# Reviewing nanobody substitutions against an HPt domain-containing protein

An arginine stood out on one helix of this site, its long, charged side chain bordering a patch of leucine, valine and alanine. It belonged to the target, an HPt domain-containing protein from unclassified Alphaproteobacteria, whose sequence here may cover just one domain. All structures and binding outcomes below were computed, with no affinity measurements behind them.

Target sequence: MQVRVSLGVFAMITASQVAEVELHEPAQEDEPAIFDLAHLRRYTLDDLPLQREILELFRVQVLDSVAKLRASCDDRSAWAMAAHTLKGSARCVGAFRLGRAAERAERNSETAEARARSAGRVAEAAVVTLAHLG

Starting nanobody (VHH): EVQLVESGGGLVQAGGSLRLFCAASGFTLSDSWVAWLRQAPGKRREWVALIEPDGSADYADSVKDRFTISRDNAKNTVSLQMNSLKPEDTAIYFCARIDTRGRVLWGQGTQVTVSS

Co-folded model of the target and the binder:
């Protein structure tokens, strides 16, 4: 698992130019912002190439995580691990809406049906996040 | 050249139906996520529907049970069947393809106008 290494690198990078996409939503009362540029910027040193590299890893990680969640609906342990990992990765880069969807998926894990519905909600948040990042 | 082209938009009366198409040229859609998003006048672009490579489909609550997304890999297209249309569905509809690296390619959009 490479999540801990990715989180450490994110703590050192700024990414303001990455968030210039057409799909942008500010935070709402019951939904966090899709992506918080100020968060990512606080942990970066205006190193745009390194920032780009980290976001490239994150994009692939998002797709991988949705696939793992879909495949894990009948395996609660694998589900919890995949949801927890996505939650951490999303929060580290500032993808707080996706992080919230992953947190809900982690908590709504009692039945395979609940897990399947949560996988759909995570996929929705993933689309919104990837569209925002461009 | 690589592009996505939306088609099937137009003017329709409330309660009517339209079918939108998203066609890819220069690449295949079969291994990609394909989403429909829409942008109403004066509003931000919002998510409508998603279809994944395995055929899993998800919908925004506002269109659930009225819209159906489907994939035709032989024709290299994704379609959005829109039934029971409401004036609130008036928007420019965009197709977005998300490849296996998480990179997004947008179409130029097609206008859907629902008259009351």
């Amino acid at each position: 698992m490479q999540v801990r290494v990715s989180l450490g690198v994110f703590a050192m990078i700024t990414a303001s130019q990455v968030a210039e996409v057409e799909l942008h939503e500010p935070a709402q009362e019951d939904e966090p912002a899709i992506f918080d540029l100020a968060h990512l910027r606080r942990y970066t040193l205006d190193d745009l190439p390194l920032q780009r590299e980290i976001l490239e890893l994150f994009r692939v990680q998002v797709l991988d995580s949705v696939a793992k969640l879909r495949a894990s609906c009948d395996d609660r342990s694998a589900w919890a691990m995949a949801a927890h990992t996505l939650k951490g990765s999303a929060r580290c880069v500032g993808a707080f809406r996706l992080g919230r969807a992953a947190e809900r998926a982690e908590r709504n894990s009692e039945t395979a049906e609940a897990r399947a519905r949560s996988a759909g909600r995570v996929a929705e948040a993933a689309v919104v996040t990837l569209a925002h990042l461009g | 050249e690589v592009q996505l082209v939306e088609s099937g938009g137009g003017l329709v009366q409330a309660g009517g139906s339209l079918r939108l198409f998203c066609a890819a040229s220069g690449f295949t859609l079969s291994d990609s996520w394909v989403a429909w998003l829409r942008q109403a006048p004066g509003k931000r672009r919002e998510w409508v529907a998603l279809i994944e490579p395995d055929g899993s489909a998800d919908y925004a609550d506002s269109v659930k049970d009225r819209f159906t997304i489907s994939r035709d890999n032989a024709k290299n297209t994704v379609s959005l069947q829109m039934n029971s249309l409401k004036p609130e569905d008036t928007a420019i509809y965009f197709c977005a393809r998300i490849d296996t690296r998480g990179r997004v390619l947008w179409g130029q959009g097609t206008q859907v106008t629902v008259s009351s």

Residues are numbered sequentially along each chain, not by an antibody scheme.

In the starting model, that arginine, target R70, formed salt bridges with E52 and D58 of the binder's CDR2. Binder W33, W47, L50, I98, V104 and W106 covered the neighbouring nonpolar surface, which included target L63, V66, A123, V127, L130 and A131. In CDR3, R103 paired with target E56, and G102 made a backbone hydrogen bond to target R59. Framework residue D61 paired with target R121. Each mutant was made from the best design so far, called the parent.

## S56->Y and R103->T

The first mutant combined S56->Y in CDR2 with R103->T in CDR3 and came out behind in the prediction. Tyrosine lay against target R70, which serine had only grazed, and the salt bridge from binder D58 to R70 gave way to one from binder D54. Threonine lost the bridge to target E56 and hardly reached target R59, while binder R44 came near the like-charged target R97. Losing the E56 pairing was a plausible cost, though neither substitution was tested alone.

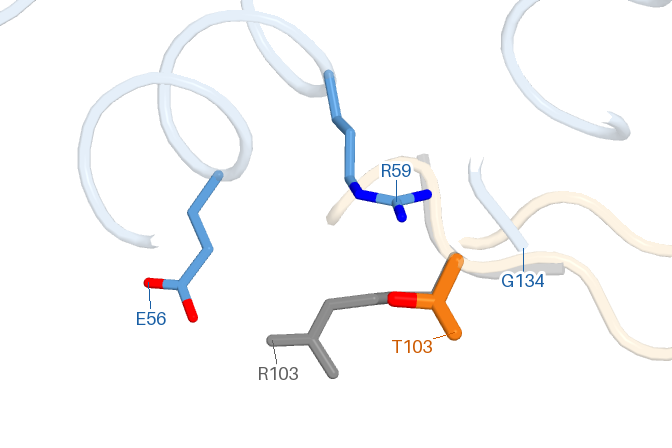
R103->T, with the old side chain in gray, the new one in orange, and target E56, R59 and G134 in blue. Dashes in these pictures mark polar contacts in a single prediction; the description keeps to bonds found in a majority of the models.

## D58->F and I98->M

Together, D58->F in CDR2 and I98->M in CDR3 were predicted to be very harmful. Phenylalanine spread over target R70, A119, G120 and A123 but could not replace aspartate's salt bridge. Methionine kept isoleucine's contact with target L130 and lost the one with V127. The missing charge, the more flexible side chain at 98, or both may have outweighed the added packing.

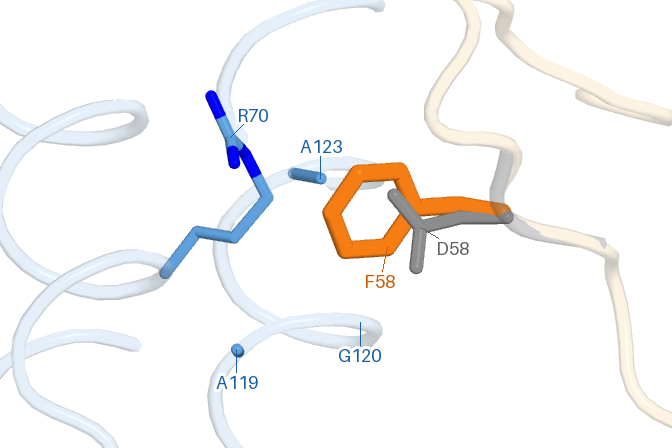
D58->F beside target R70, A119, G120 and A123, with the old binder superposed on the new pose.

## R101->Q and R103->P

With R101->Q and R103->P in CDR3, the mutant fell far behind in the prediction. In the parent, R101 had only brushed target R59, V60 and L63, whereas R103 had supplied the bridge to target E56. The mutant could not be placed reliably, so its contacts were unknown. Proline removes the charge and restricts the backbone, which may have upset the loop.

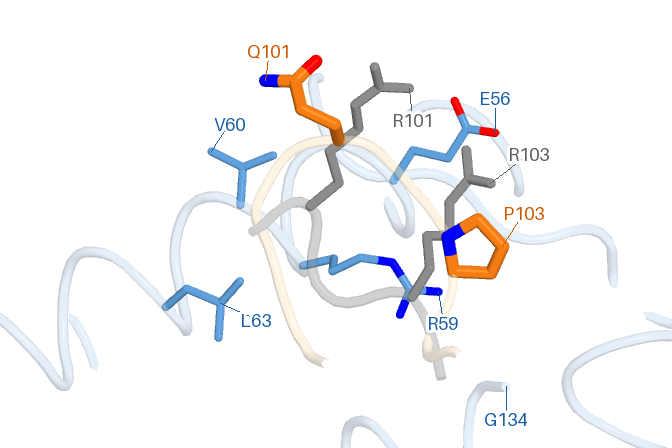
R101->Q and R103->P near target E56, R59, V60 and L63.

## I98->P

On its own, I98->P in CDR3 was predicted to do great harm. Isoleucine had rested on target V127 and L130, a good chemical match for its branched hydrocarbon side chain. No trustworthy complex emerged with proline, which probably both reduced that coverage and distorted the base of the loop.

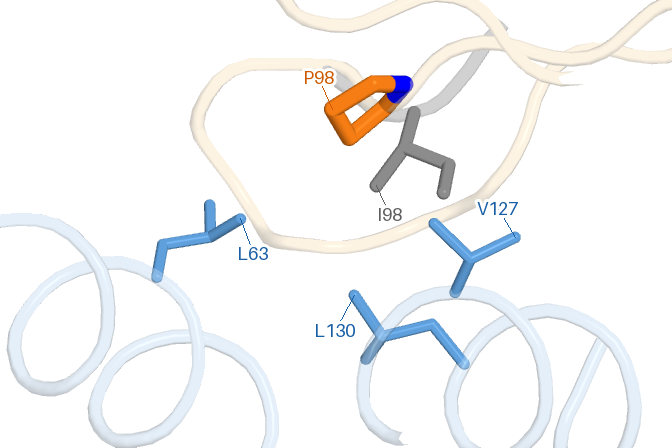
I98->P opposite target L63, V127 and L130.

## D58->P and G102->D

The prediction put D58->P in CDR2, paired with G102->D in CDR3, far behind the parent. D58 had bridged to target R70, and G102 had made the backbone hydrogen bond to target R59. The new binding geometry was uncertain. Proline might have strained the strand leaving CDR2, while aspartate might have crowded a turn suited to glycine.

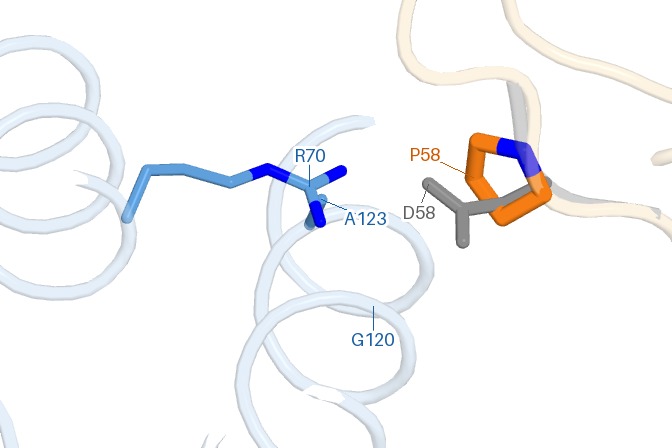
D58->P near target R70, G120 and A123, with the mutant superposed on the parent's pose.

## E52->L

The CDR2 substitution E52->L was predicted to be helpful, and this mutant became the parent. Glutamate's salt bridge with target R70 was replaced by leucine packing against the same residue, and binder S56 gained a hydrogen bond to it. Arginine offers a hydrocarbon stem as well as a charged tip. With binder D58 still answering the charge, a nonpolar neighbour may have been more useful than another acid, which is costly to strip of water.

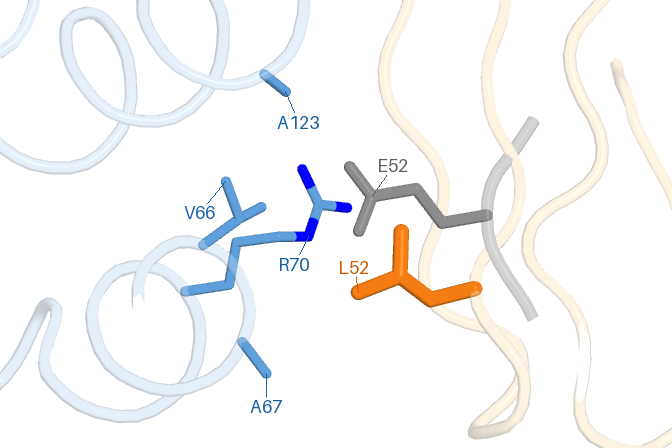
E52->L among target V66, A67, R70 and A123.

## I98->N and G102->S

Making I98->N and G102->S in CDR3 left the mutant far behind in the prediction. The parent's I98 had leaned on target L130, and G102 had held the backbone bond to target R59. The mutant's placement was too doubtful to read contacts from. A polar amide facing leucine was a likely liability, although replacing glycine could also have contributed.

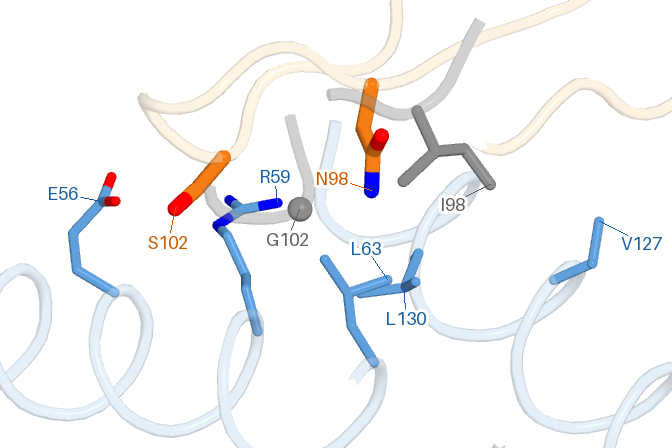
I98->N and G102->S near target R59, L63, V127 and L130, overlaid on the parent's pose.

## D58->V

D58->V in CDR2 was predicted to be harmful. Valine preserved the contact with target G120 but gave up the salt bridge to target R70 and gained nothing in exchange. In this parent, the lost charge pairing apparently went uncompensated.

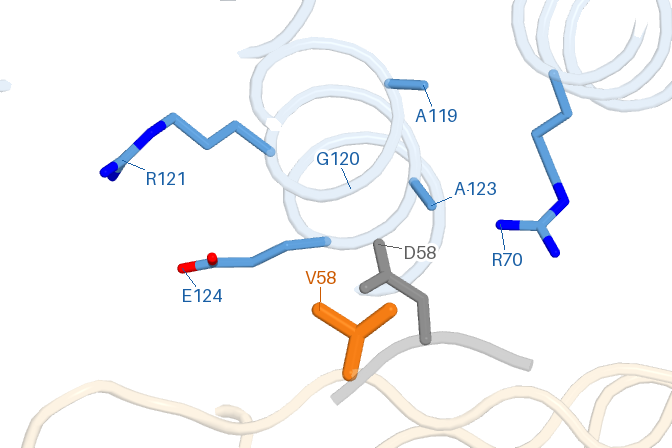
D58->V facing target R70, A119, G120 and A123.

## T100->I and G102->N

A mutant carrying T100->I and G102->N, both in CDR3, came out far behind in the prediction. T100 had only skimmed target V60 and L63, near the backbone bond from G102 to target R59. Isoleucine might seem suited to those nonpolar neighbours, but there was no dependable model to show whether it reached them. Glycine had again been replaced in a mutant that fared badly, which cast suspicion on that substitution without isolating it.

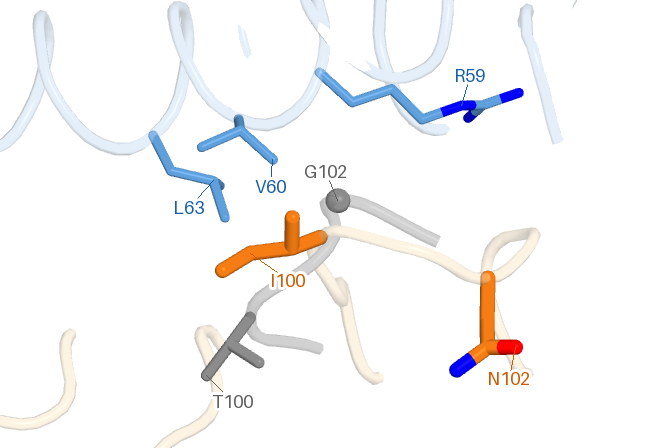
T100->I and G102->N by target R59, V60 and L63, with the mutant fitted to the parent's pose.

## L52->V and D58->E

The CDR2 pair L52->V and D58->E was predicted to be harmless but no real improvement, so the parent stayed. The shorter valine largely withdrew from target R70. The longer glutamate kept the salt bridge and lay along target R70, G120 and A123. A loss at one position may have offset a gain at the other, or both may have mattered little.

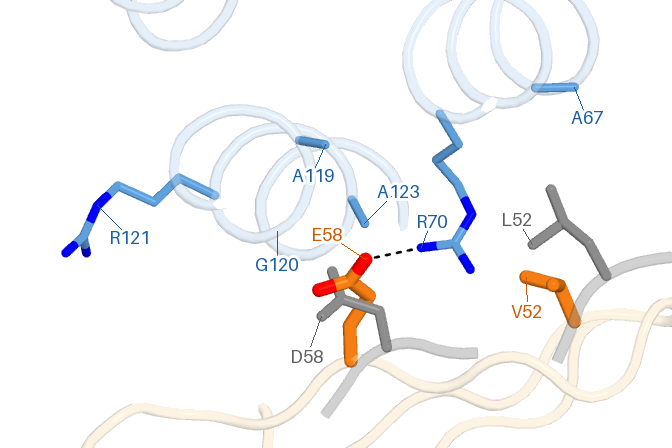
L52->V and D58->E around target A67, R70, G120 and A123.

## D58->K and I98->V

Severe harm was predicted for D58->K in CDR2 combined with I98->V in CDR3. The mutant found no convincing position on the target. Lysine put a positive charge where aspartate had paired with target R70, making repulsion a reasonable explanation. Valine also shortened the side chain that had reached target L130, and its share of the damage could not be separated.

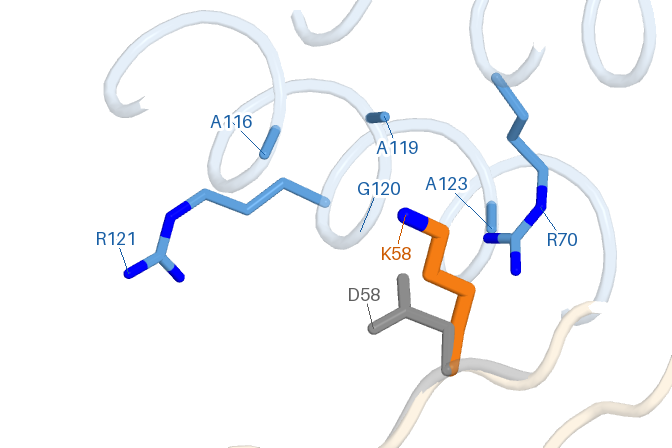
D58->K near target R70, G120, R121 and A123, superposed on the parent's pose.

## W33->F and V104->L

W33->F in CDR1 and V104->L in CDR3 came out ahead in the prediction, and both were carried forward. Phenylalanine retained tryptophan's contacts with target L63 and V66 while releasing A126 and V127. Leucine stayed on target L130 and exchanged G134 for A131.

Elsewhere, binder W47 and D58 gained packing against target A123, and binder L52 reached target A67, although S56 lost its hydrogen bond to target R70. A smaller ring and a longer aliphatic side chain may together have seated the nanobody better against the helices, but neither could be credited alone.

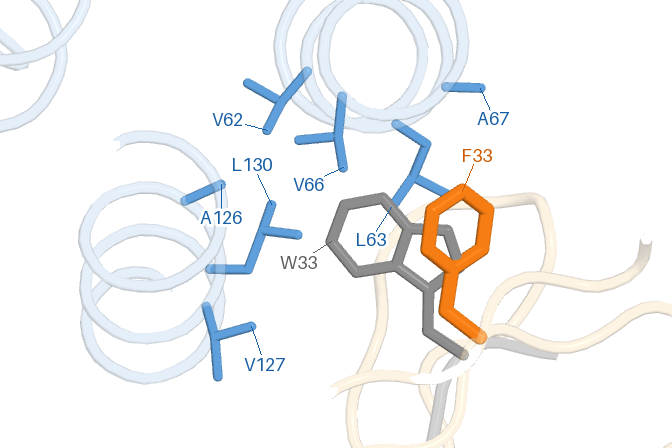
W33->F over target L63, V66, A126 and V127.

## R103->S and L104->D

The adjacent CDR3 substitutions R103->S and L104->D were predicted to be highly harmful. In the parent, R103 had paired with target E56, and L104 had covered target L130 and A131. No reliable arrangement was obtained for the mutant. Serine could not supply a salt bridge, and aspartate brought a charge to a nonpolar patch, so either could have been costly.

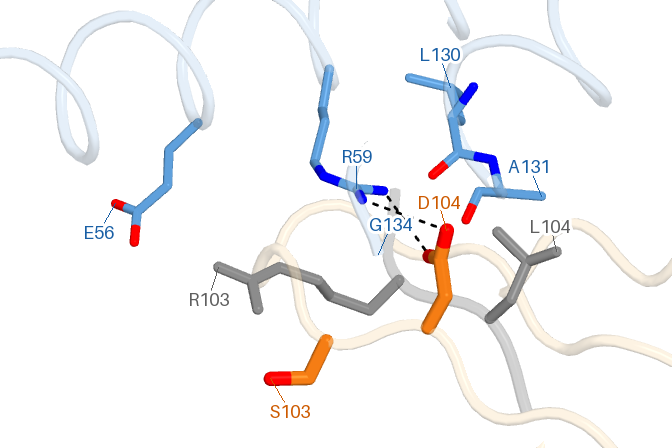
R103->S and L104->D alongside target E56, R59, L130 and A131.

## G102->A

With G102->A alone in CDR3, the mutant came out behind in the prediction. Glycine in this parent had made only glancing contact with target R59, L63 and L130. Alanine pressed against them and made a backbone hydrogen bond to R59, yet binder F33 lost target V66 and binder I98 lost target L130. The added methyl group may have acted as a wedge, gaining local contact at the expense of packing elsewhere.

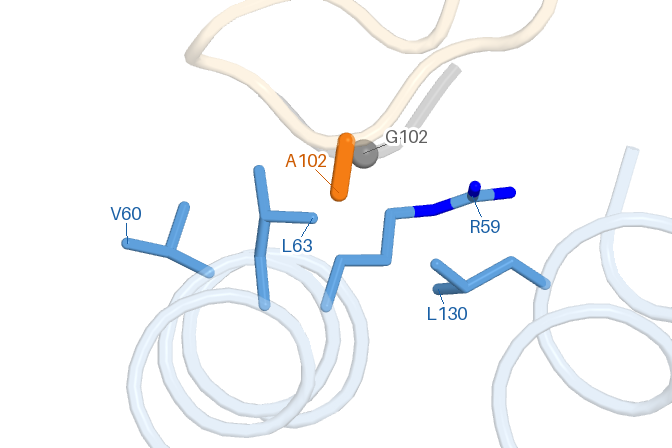
G102->A amid target R59, V60, L63 and L130.

## F33->T

In CDR1, F33->T was predicted to be strongly harmful. Phenylalanine had covered target L63 and V66, whereas the small, polar threonine made no lasting contact. Binder L52, D58 and I98 also lost their respective contacts with target A67, A123 and L130. These wider losses suggested that the ring helped seat the surrounding interface.

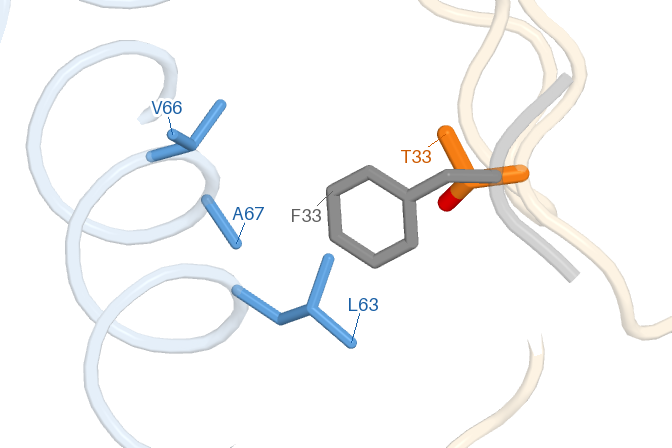
F33->T next to target L63, V66 and A67.

## S32->N and D58->V

Combining S32->N in CDR1 with D58->V in CDR2 put the mutant ahead in the prediction, making it the parent. Neither serine nor asparagine at 32 touched the target consistently. Valine gave up the salt bridge and the contact with target G120 but nestled against target R70, A119 and A123, while binder A57 gained a backbone hydrogen bond to R70.

D58->V had been predicted to be harmful earlier, when these compensating contacts did not appear. The intervening F33 and L104 may have changed how valine met the helices, or N32 may have acted indirectly. The contacts did not settle which.

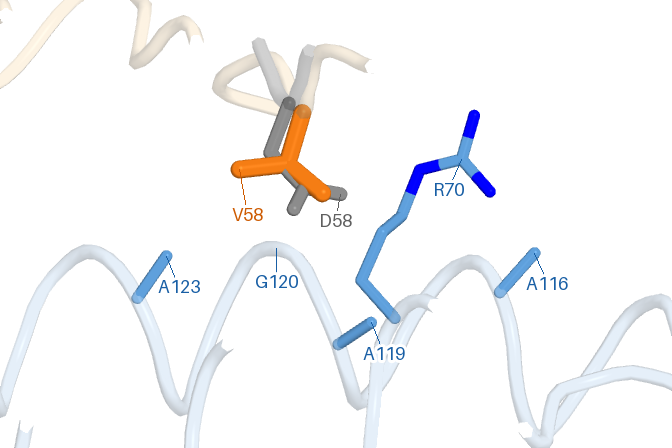
D58->V with target R70, A119, G120 and A123.

## R103->D

Reversing a CDR3 charge with R103->D sent the mutant far behind in the prediction. Arginine had bridged to target E56 while sitting close to the positive target R59. Aspartate paired with R59 instead, which looked like a fair exchange. The outcome suggested that arginine's reach to E56 mattered more than relieving the repulsion, consistent with the setbacks in every other mutant that replaced R103.

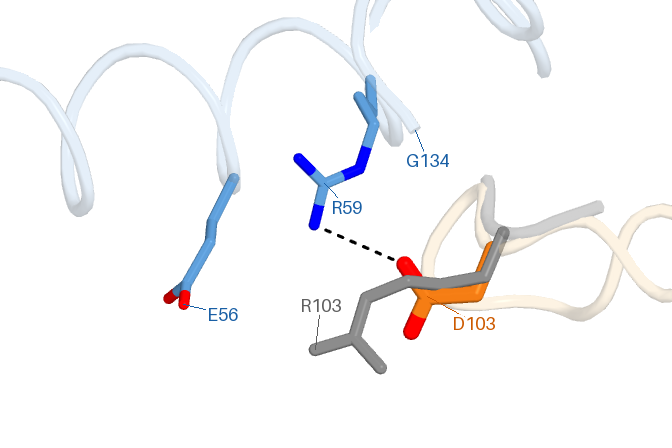
R103->D beside target E56, R59 and G134.

## The resulting design

The best design was the mutant that added S32->N and D58->V to the earlier E52->L, W33->F and V104->L. It came out far ahead of the starting nanobody in the prediction, with a confidently modelled interface.

Final sequence: EVQLVESGGGLVQAGGSLRLFCAASGFTLSDNFVAWLRQAPGKRREWVALILPDGSAVYADSVKDRFTISRDNAKNTVSLQMNSLKPEDTAIYFCARIDTRGRLLWGQGTQVTVSS

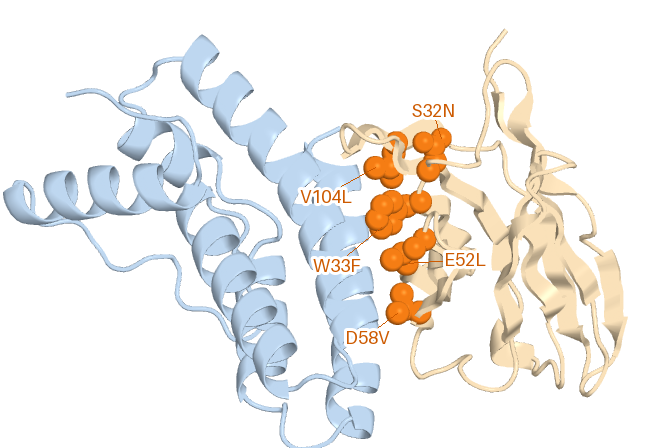
The whole final complex, with the target in pale blue, the binder in pale orange and the side chains that differ from the start as orange spheres.

## What the predictions favored

At the centre, the predictions favored nonpolar side chains of suitable shape. Binder F33 covered target L63 and V66, I98 met target L63 and L130, and L104 met target L130 and A131. An aromatic ring at 33 was much preferred to threonine. Every mutant replacing I98 fell far behind, although only proline was tested alone. Binder A35, L37 and W47 gathered around target V127, and D61 paired with target R121, but these positions were never varied.

Around target R70, the best model used packing from binder L52, S56 and V58, plus a backbone hydrogen bond from A57. A salt bridge there was dispensable, but valine at 58 came out ahead only alongside N32, F33 and L104. In the earlier parent, aspartate was the better choice. Mutants with lysine, proline or phenylalanine at 58 all did badly, each with a second substitution present.

Near target E56 and R59, the predictions favored glycine at binder position 102 and arginine at 103, with binder R101 also bridging to E56 in the final model. They argued against adding a side chain at 102, removing or reversing the charge at 103, putting proline at 98, or turning polar groups toward the target's nonpolar centre.